Reading a nanobody interface, swap by swap

The starting design is a 115-residue nanobody for which modelling finds no convincing resting place on its target, the PTS sugar transporter subunit IIA from Cetobacterium. Every binding verdict here rests on a prediction about the interface, and the structures are likewise computed, not measured.

Target: MFKIIVSGHGEFASAIEKTLEYIIGKQENIDYINFNNGMGIKELEERYIESVLKNEDRETLFLTDLAGGTPFSTAVTLSQSMKDIYVLGGINIPTILAAIEYRDQESLEKTVGDIINHGKESIVTFQKKELNDNFQNDDGI

Starting design: QVQLQESGGGLVQPGGSLRLSCAASGSADNTGFEGWYRQPPGKQREWVATINNTERTIYADSVKGRFAISRDNAKNTVYLQMNDLKPEDTAVYYCNAIGPISNSWGQGTQVTVSS

Structure prediction before any mutation:
């Protein structure tokens, strides 16, 4: 089971934690780390390192709110110094649900592409002319 | 491939001190993180302290203020200075080195804190 770290600006991570608990109950081996007002990059990095190191010998997936934002960039820097760290930016709830589904079945190296694809394909719009077909082709939460 | 060998474990009374050493040999990633983990009797292995390639240090809350990690690059050795030892610090202590492409473990050294 690979480690999941959800992180983002403000209360993004804590709000995701409450949302996931509501939808699917409490999940193990997921840490939620907010980048709060007044927190420096050095403190954020220390919290990431502590979270990763608590699960030695496991792959780690960072799920961050904004590609290129401070949470994303801090995790990317860490991934360049430690093996088996993967970083996503711009995630949504389906991305996280896919990560939880796959983490018990497959290695992160083999599944990260599918997790990304689930997140991207989950973004849909309502179209009057094609109502029924578009919604039925959406993800499989 | 890097090989790690711990030393400096032993029996000590509460309030005492020990210094653990972790000597590295072989080919290693020169960037990354080196650190210490411990496995208390009947418990899962837990993280203790880490030092990175710029000598920044971080500690688990349970050991902050009592333990200090350091590195001697000339000797290729990482140290854990353990002060004010408590019975709950009794564990097998493992050295670990994590780089961009490798994750290496030592064989462990026993620390026993007994009143």
């Amino acid at each position: 089971m690979f480690k999941i770290i959800v992180s983002g600006h403000g209360e993004f991570a804590s709000a995701i934690e409450k949302t996931l608990e509501y939808i699917i109950g409490k999940q193990e081996n997921i840490d939620y780390i907010n980048f709060n007002n007044g927190m420096g990059i050095k403190e954020l990095e220390e919290r990431y390192i502590e979270s990763v190191l608590k699960n030695e010998d496991r792959e780690t997936l960072f799920l961050t709110d904004l590609a290129g934002g401070t949470p994303f960039s801090t995790a990317v820097t860490l991934s360049q110094s430690m093996k088996d760290i993967y970083v996503l930016g711009g995630i949504n709830i389906p991305t996280i649900l896919a990560a939880i589904e796959y983490r018990d079945q497959e290695s992160l190296e083999k599944t990260v592409g599918d997790i990304i694809n689930h997140g991207k394909e989950s973004i849909v719009t309502f179209q009057k002319k094609e109502l029924n077909d578009n919604f039925q082709n959406d993800d499989g939460i | 491939q890097v090989q790690l060998q711990e030393s400096g474990g032993g029996l000590v009374q509460p309030g005492g001190s020990l210094r653990l050493s972790c000597a590295a040999s072989g080919s290693a990633d020169n960037t990354g993180f080196e650190g210490w983990y411990r496995q208390p009797p009947g418990k899962q292995r837990e993280w203790v302290a880490t030092i990175n390639n710029t000598e920044r240090t971080i500690y688990a809350d349970s050991v902050k203020g009592r333990f200090a990690i350091s590195r001697d690059n000339a000797k290729n050795t990482v140290y854990l200075q353990m002060n004010d030892l408590k019975p709950e610090d009794t564990a097998v202590y493992y050295c670990n080195a994590i780089g961009p492409i490798s994750n290496s473990w030592g064989q462990g050294t026993q620390v026993t804190v007994s009143s």

Residues are numbered sequentially along each chain, not by an antibody scheme. Swaps are always in the binder, and each mutant is compared with the parent sequence, the best design up to that point.

Mutant 1. Ile98Arg changes a CDR3 residue with no defined contacts yet. It is predicted to shift binding favorably, and is kept. Arg98 hydrogen-bonds to the backbone of target Glu56 and Lys83 and rests against Met82. A long, polar side chain probably supplies an anchor that isoleucine cannot.

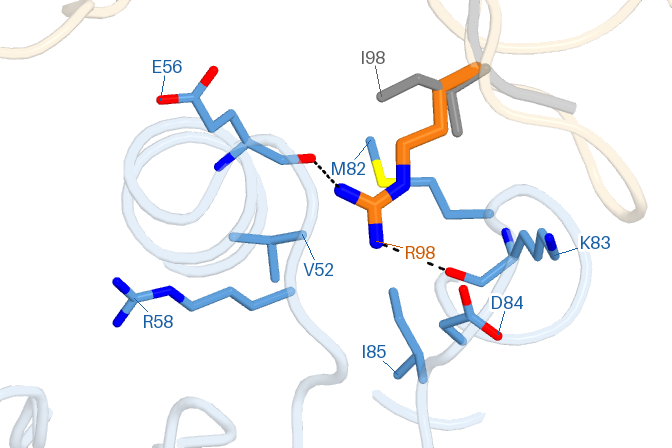
Ile98Arg near target Glu56, Met82 and Lys83, with the old side chain gray, the new one orange and target residues blue. The close-ups each come from a single predicted structure, whose polar contacts are dashed; the discussion ignores those that don't recur across predictions.

Mutant 2. Phe33Tyr + Thr50Tyr alters CDR1, where Phe33 contacts target Ile49, Leu78 and Met82, and CDR2, where Thr50 meets target Leu53. With both swaps, predicted affinity holds about steady, so the parent stays. Tyr33 lies against target Ser81 and Met82, Tyr50 still meets Leu53, and binder Arg56 gains a salt bridge to target Glu45. Gains and losses may cancel.

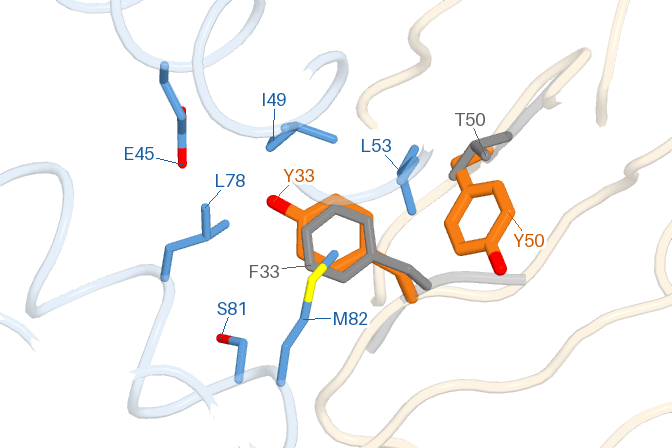
Phe33Tyr + Thr50Tyr with target Ile49, Leu53, Ser81 and Met82.

Mutant 3. Gly32Asn + Ile101Ser replaces residues that only graze target Ser81 and Lys83, respectively. Predicted binding surpasses the parent's, and both carry forward. Asn32 nestles against Ser81 and hydrogen-bonds to its backbone, while Ser101 stays peripheral. The new bond is a plausible cause, though neither swap is tested alone.

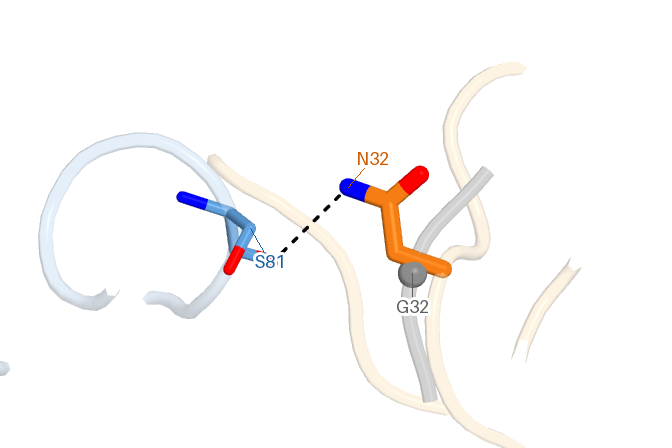
Gly32Asn beside target Ser81.

Mutant 4. Thr50Ile + Arg56Tyr + Ser101Thr + Asn103Leu changes Thr50, on target Leu53; Arg56, which pairs with target Glu46 beside Lys42; and two marginal CDR3 residues. Modelled binding shifts sharply for the worse. Ile50 adds target Ile49, but Tyr56 offers Glu46 only a hydrogen bond, and binder Trp105 leaves target Asp57. Losing the salt bridge may outweigh the extra packing.

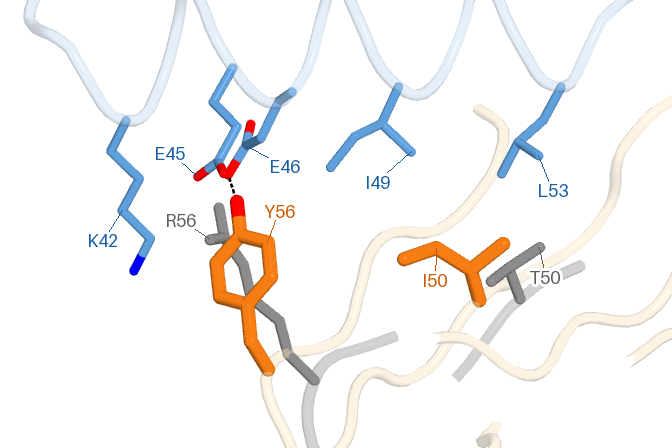
Arg56Tyr + Thr50Ile with target Lys42, Glu46, Ile49 and Leu53.

Mutant 5. Gly99Asp + Pro100Lys alters CDR3 where Gly99 makes a backbone-to-backbone hydrogen bond with target Lys83 and Pro100 leans on target Ser81. Affinity is expected to fall. The bond survives, and Lys100 meets target Gln80 instead. Glycine and proline have unusual backbone preferences, so replacing both may strain the loop.

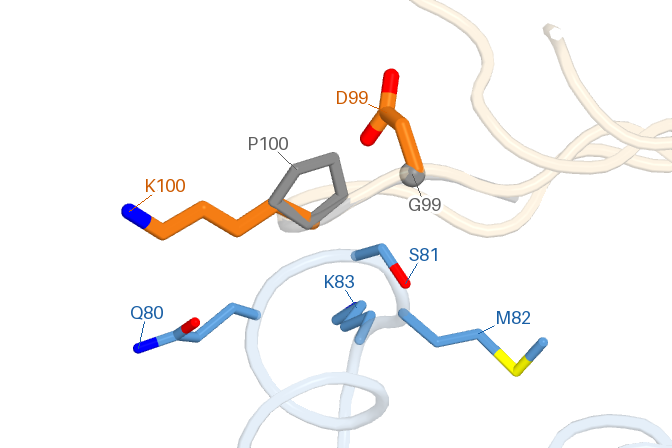
Gly99Asp + Pro100Lys along target Gln80 to Lys83.

Mutant 6. Asn53Lys changes a CDR2 residue with no lasting target contact. Predicted binding resembles the parent's, and the swap is not kept. Lys53 finds no partner either, which likely explains the indifference.

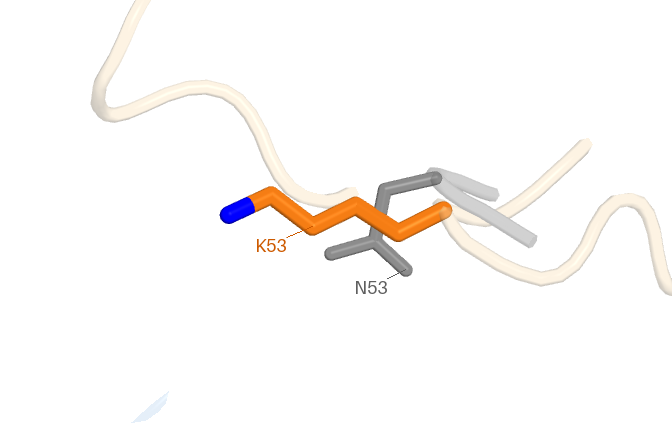
Asn53Lys, with no target residue near enough to draw.

Mutant 7. Pro100Ile replaces just the proline resting on target Ser81. The predicted shift in binding is strongly unfavorable. Ile100 contacts target Gln80 instead. That small change hardly explains so large a drop, but a bulky, branched side chain may suit this part of the loop poorly.

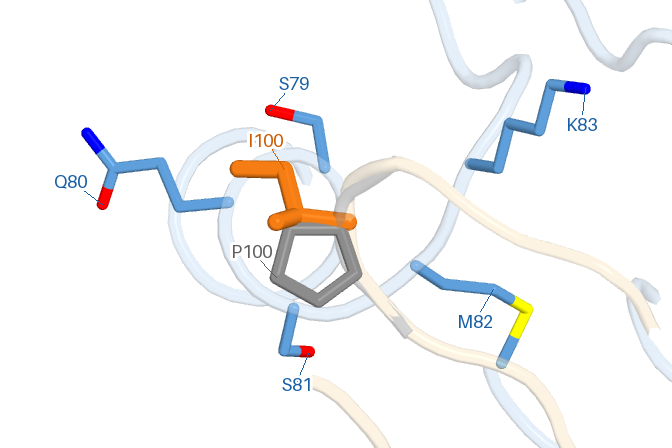
Pro100Ile near target Gln80 and Ser81.

Mutant 8. Phe33Tyr + Ile58Leu + Arg98Lys + Ser101Asn involves Phe33, against target Ile49, Leu78, Ser81 and Met82; Arg98, against target Leu53, Glu56 and Met82; and two residues in only glancing contact. Predicted affinity rises, and all four join the parent sequence. Tyr33 keeps the ring's contacts and adds a hydrogen bond to Ser81. Leu58, in CDR2, settles on target Glu46 and Ile49, Lys98 retains only Leu53, and Asn101 remains marginal. Since Tyr33 also appeared in the neutral mutant 2, the gain may depend on the combination.

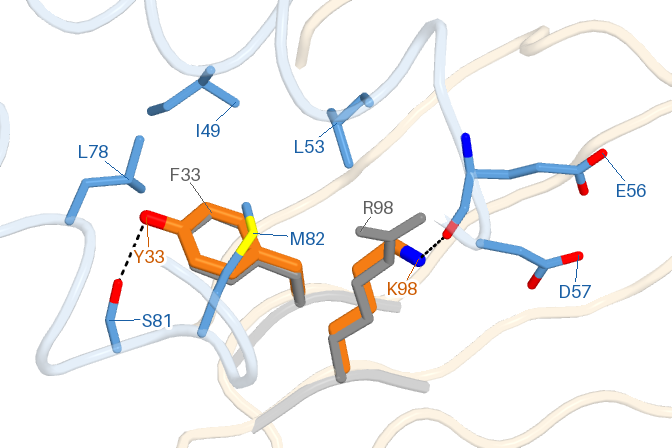
Phe33Tyr + Arg98Lys with target Ile49, Leu53, Glu56, Ser81 and Met82.

Mutant 9. Asn32Met + Tyr33Leu + Pro100Ala replaces three residues touching target Ser81, the first two through hydrogen bonds. Predicted binding trails the parent's by far, and no reliable pose emerges. None of the new side chains can restore those bonds, which may contribute.

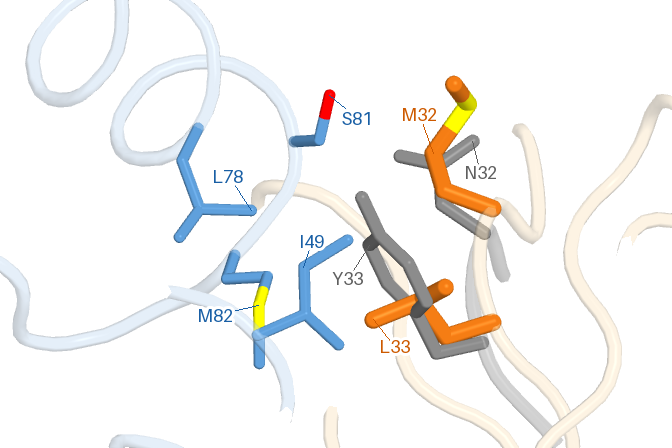
Asn32Met + Tyr33Leu with target Ile49, Leu78, Ser81 and Met82.

Mutant 10. Tyr33Ile + Arg56Glu removes the ring spanning target Ile49, Leu78, Ser81 and Met82, and reverses the charge paired with target Glu46. Computed binding takes a large turn for the worse. Ile33 reaches only Met82, and Glu56 of the binder pairs with target Lys42. Binder Tyr37, Trp47 and Pro100 also lose contacts, suggesting that one new salt bridge cannot offset a broadly loosened interface.

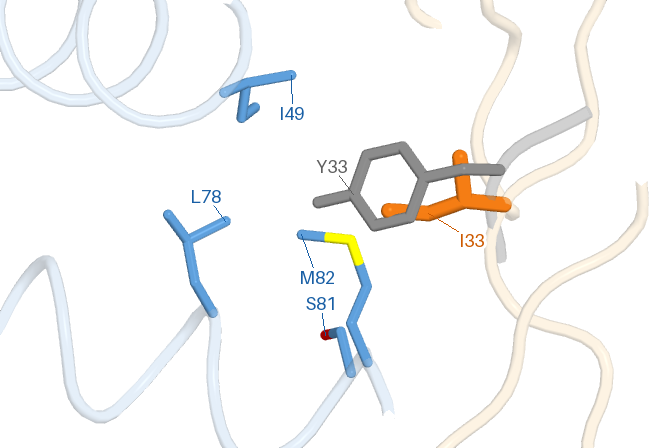
Tyr33Ile with target Ile49, Leu78, Ser81 and Met82.

Mutant 11. Tyr33Ala + Lys98Arg + Pro100Lys changes that same ring, the lysine on target Leu53 and the proline on target Ser81. Expected affinity falls steeply, and the binder has no dependable placement. Arginine was useful at 98 earlier, so the missing ring is a reasonable suspect, though not an isolated one.

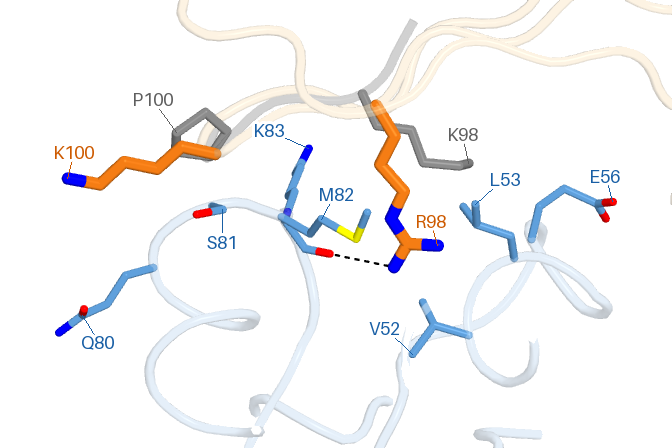
Lys98Arg + Pro100Lys with target Leu53, Glu56, Gln80 and Ser81.

Mutant 12. Asn32Tyr + Gly99Leu replaces residues that hydrogen-bond to the backbone of target Ser81 and Lys83, respectively. Modelled binding lags behind the parent's. Tyr32 still touches Ser81, but both bonds disappear, as does the one from binder Tyr33 to Ser81. The larger side chains may prevent a close approach.

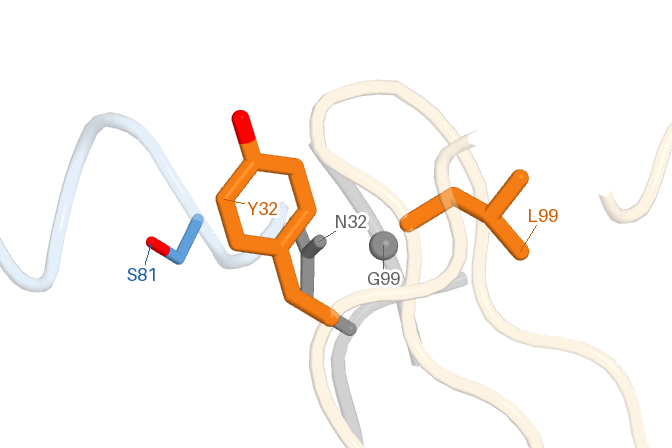
Asn32Tyr + Gly99Leu with target Ser81.

Mutant 13. Pro100Lys + Ser102Gly + Asn103Ser changes the proline on target Ser81 and two CDR3 residues that skim target Lys83 and Glu56/Asp57, respectively. Binding is predicted to shift favorably, and this becomes the parent. Lys100 and Gly102 make only faint contact, but Ser103 hydrogen-bonds to Asp57, and binder Lys98 gains a salt bridge to it. Lys100 appeared in two weaker mutants, so the likelier explanation is a loop reshaped to engage Asp57.

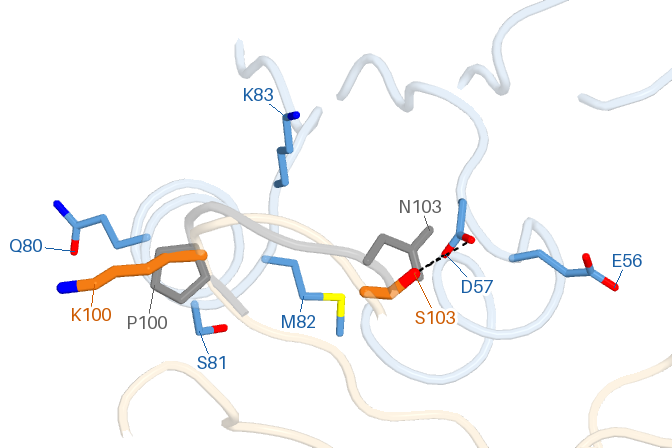
Pro100Lys + Asn103Ser with target Glu56, Asp57 and Gln80 to Lys83.

Mutant 14. Asn32Tyr + Thr50Asn + Arg56Thr + Lys98Ser replaces the partners of target Ser81, Leu53, Glu45/Glu46 and Asp57, in that order. Predicted affinity drops drastically, leaving no credible pose. Removing two positive charges that face acidic residues probably contributes, though four swaps cannot be disentangled.

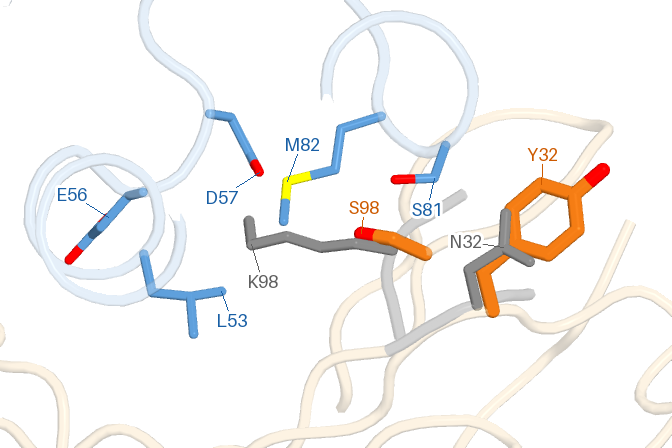
Lys98Ser + Asn32Tyr, laid onto the earlier design's pose, with target Leu53, Asp57 and Ser81.

Mutant 15. Tyr33Phe + Lys98Arg + Gly99Asp + Lys100Leu alters the residues bonded to target Ser81, Asp57 and Lys83, plus the loosely placed Lys100. Computed binding falls short of the parent's. Phe33 and Leu100 pack against the target, and Arg98 keeps a bond to the backbone of target Glu56, but the other three polar links vanish. Packing apparently does not replace them.

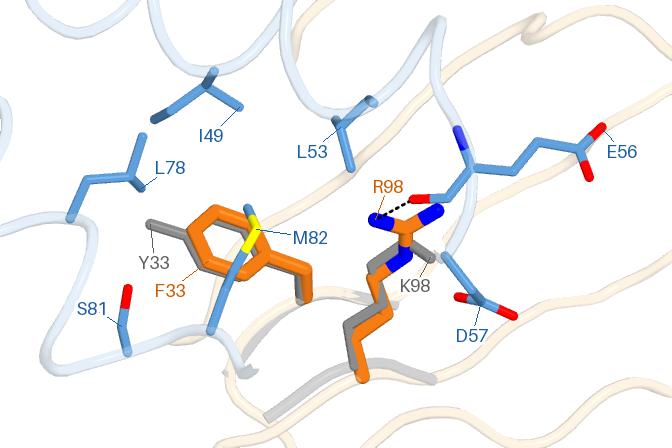
Tyr33Phe + Lys98Arg with target Ile49, Glu56, Asp57, Ser81 and Met82.

Mutant 16. Gly99Gln + Lys100Val replaces the glycine bonded to target Lys83 and the lysine brushing target Gln80 to Lys83. The predicted shift in binding is unfavorable. Both new residues only skim that stretch, and the backbone bond is gone. A side chain at 99 may disturb the loop's fit.

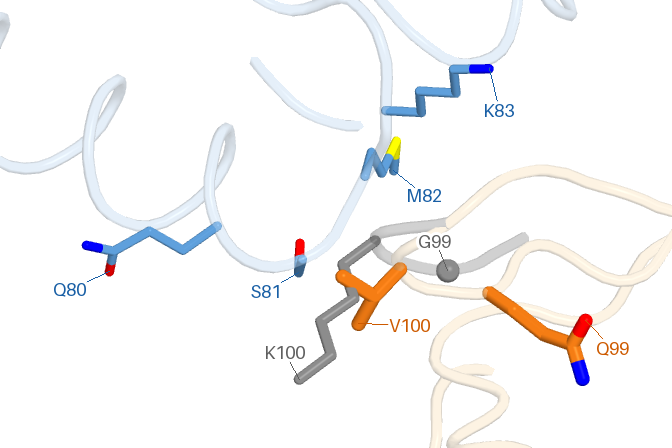
Gly99Gln + Lys100Val along target Gln80 to Lys83.

The best design is mutant 13, which has a confidently modelled interface and is predicted to bind far better than the start. Its net changes are Gly32Asn + Phe33Tyr + Ile58Leu + Ile98Lys + Pro100Lys + Ile101Asn + Ser102Gly + Asn103Ser.

Final design: QVQLQESGGGLVQPGGSLRLSCAASGSADNTNYEGWYRQPPGKQREWVATINNTERTLYADSVKGRFAISRDNAKNTVYLQMNDLKPEDTAVYYCNAKGKNGSSWGQGTQVTVSS

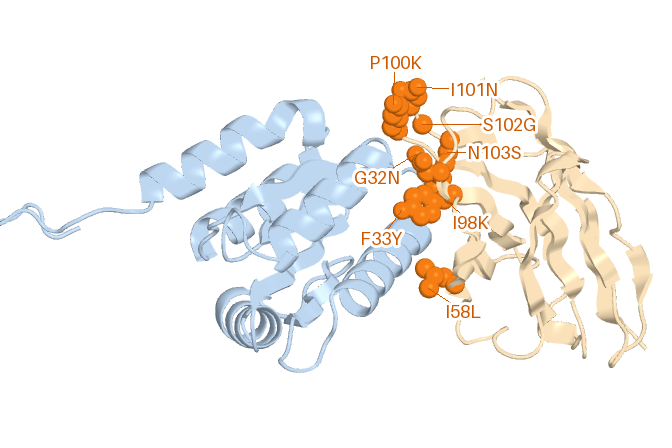
The final complex, target pale blue and binder pale orange, with side chains changed from the start as orange spheres.

What the predictions favor for this target is hydrophobic packing bordered by polar anchors. An aromatic ring at binder 33, tyrosine in the best design, covers target Ile49 and Met82, while Tyr33 and Asn32 both hydrogen-bond to target Ser81. Binder Thr50, Leu58 and framework Tyr37 and Trp47 cover the helix bearing target Ile49 and Leu53. Positive side chains face the acids: binder Arg56 meets target Glu45 and Glu46, framework Arg45 meets target Glu56, and Lys98 meets target Asp57, helped by hydrogen bonds from Ser103 and Trp105. Binder Gly99 holds the backbone of target Lys83.

The predictions discourage losing the ring at 33, the asparagine at 32, the positive charge at 56 or the glycine at 99, and placing branched hydrophobic residues at 100. Only the last has support from a single swap, so the others remain inferences from combinations.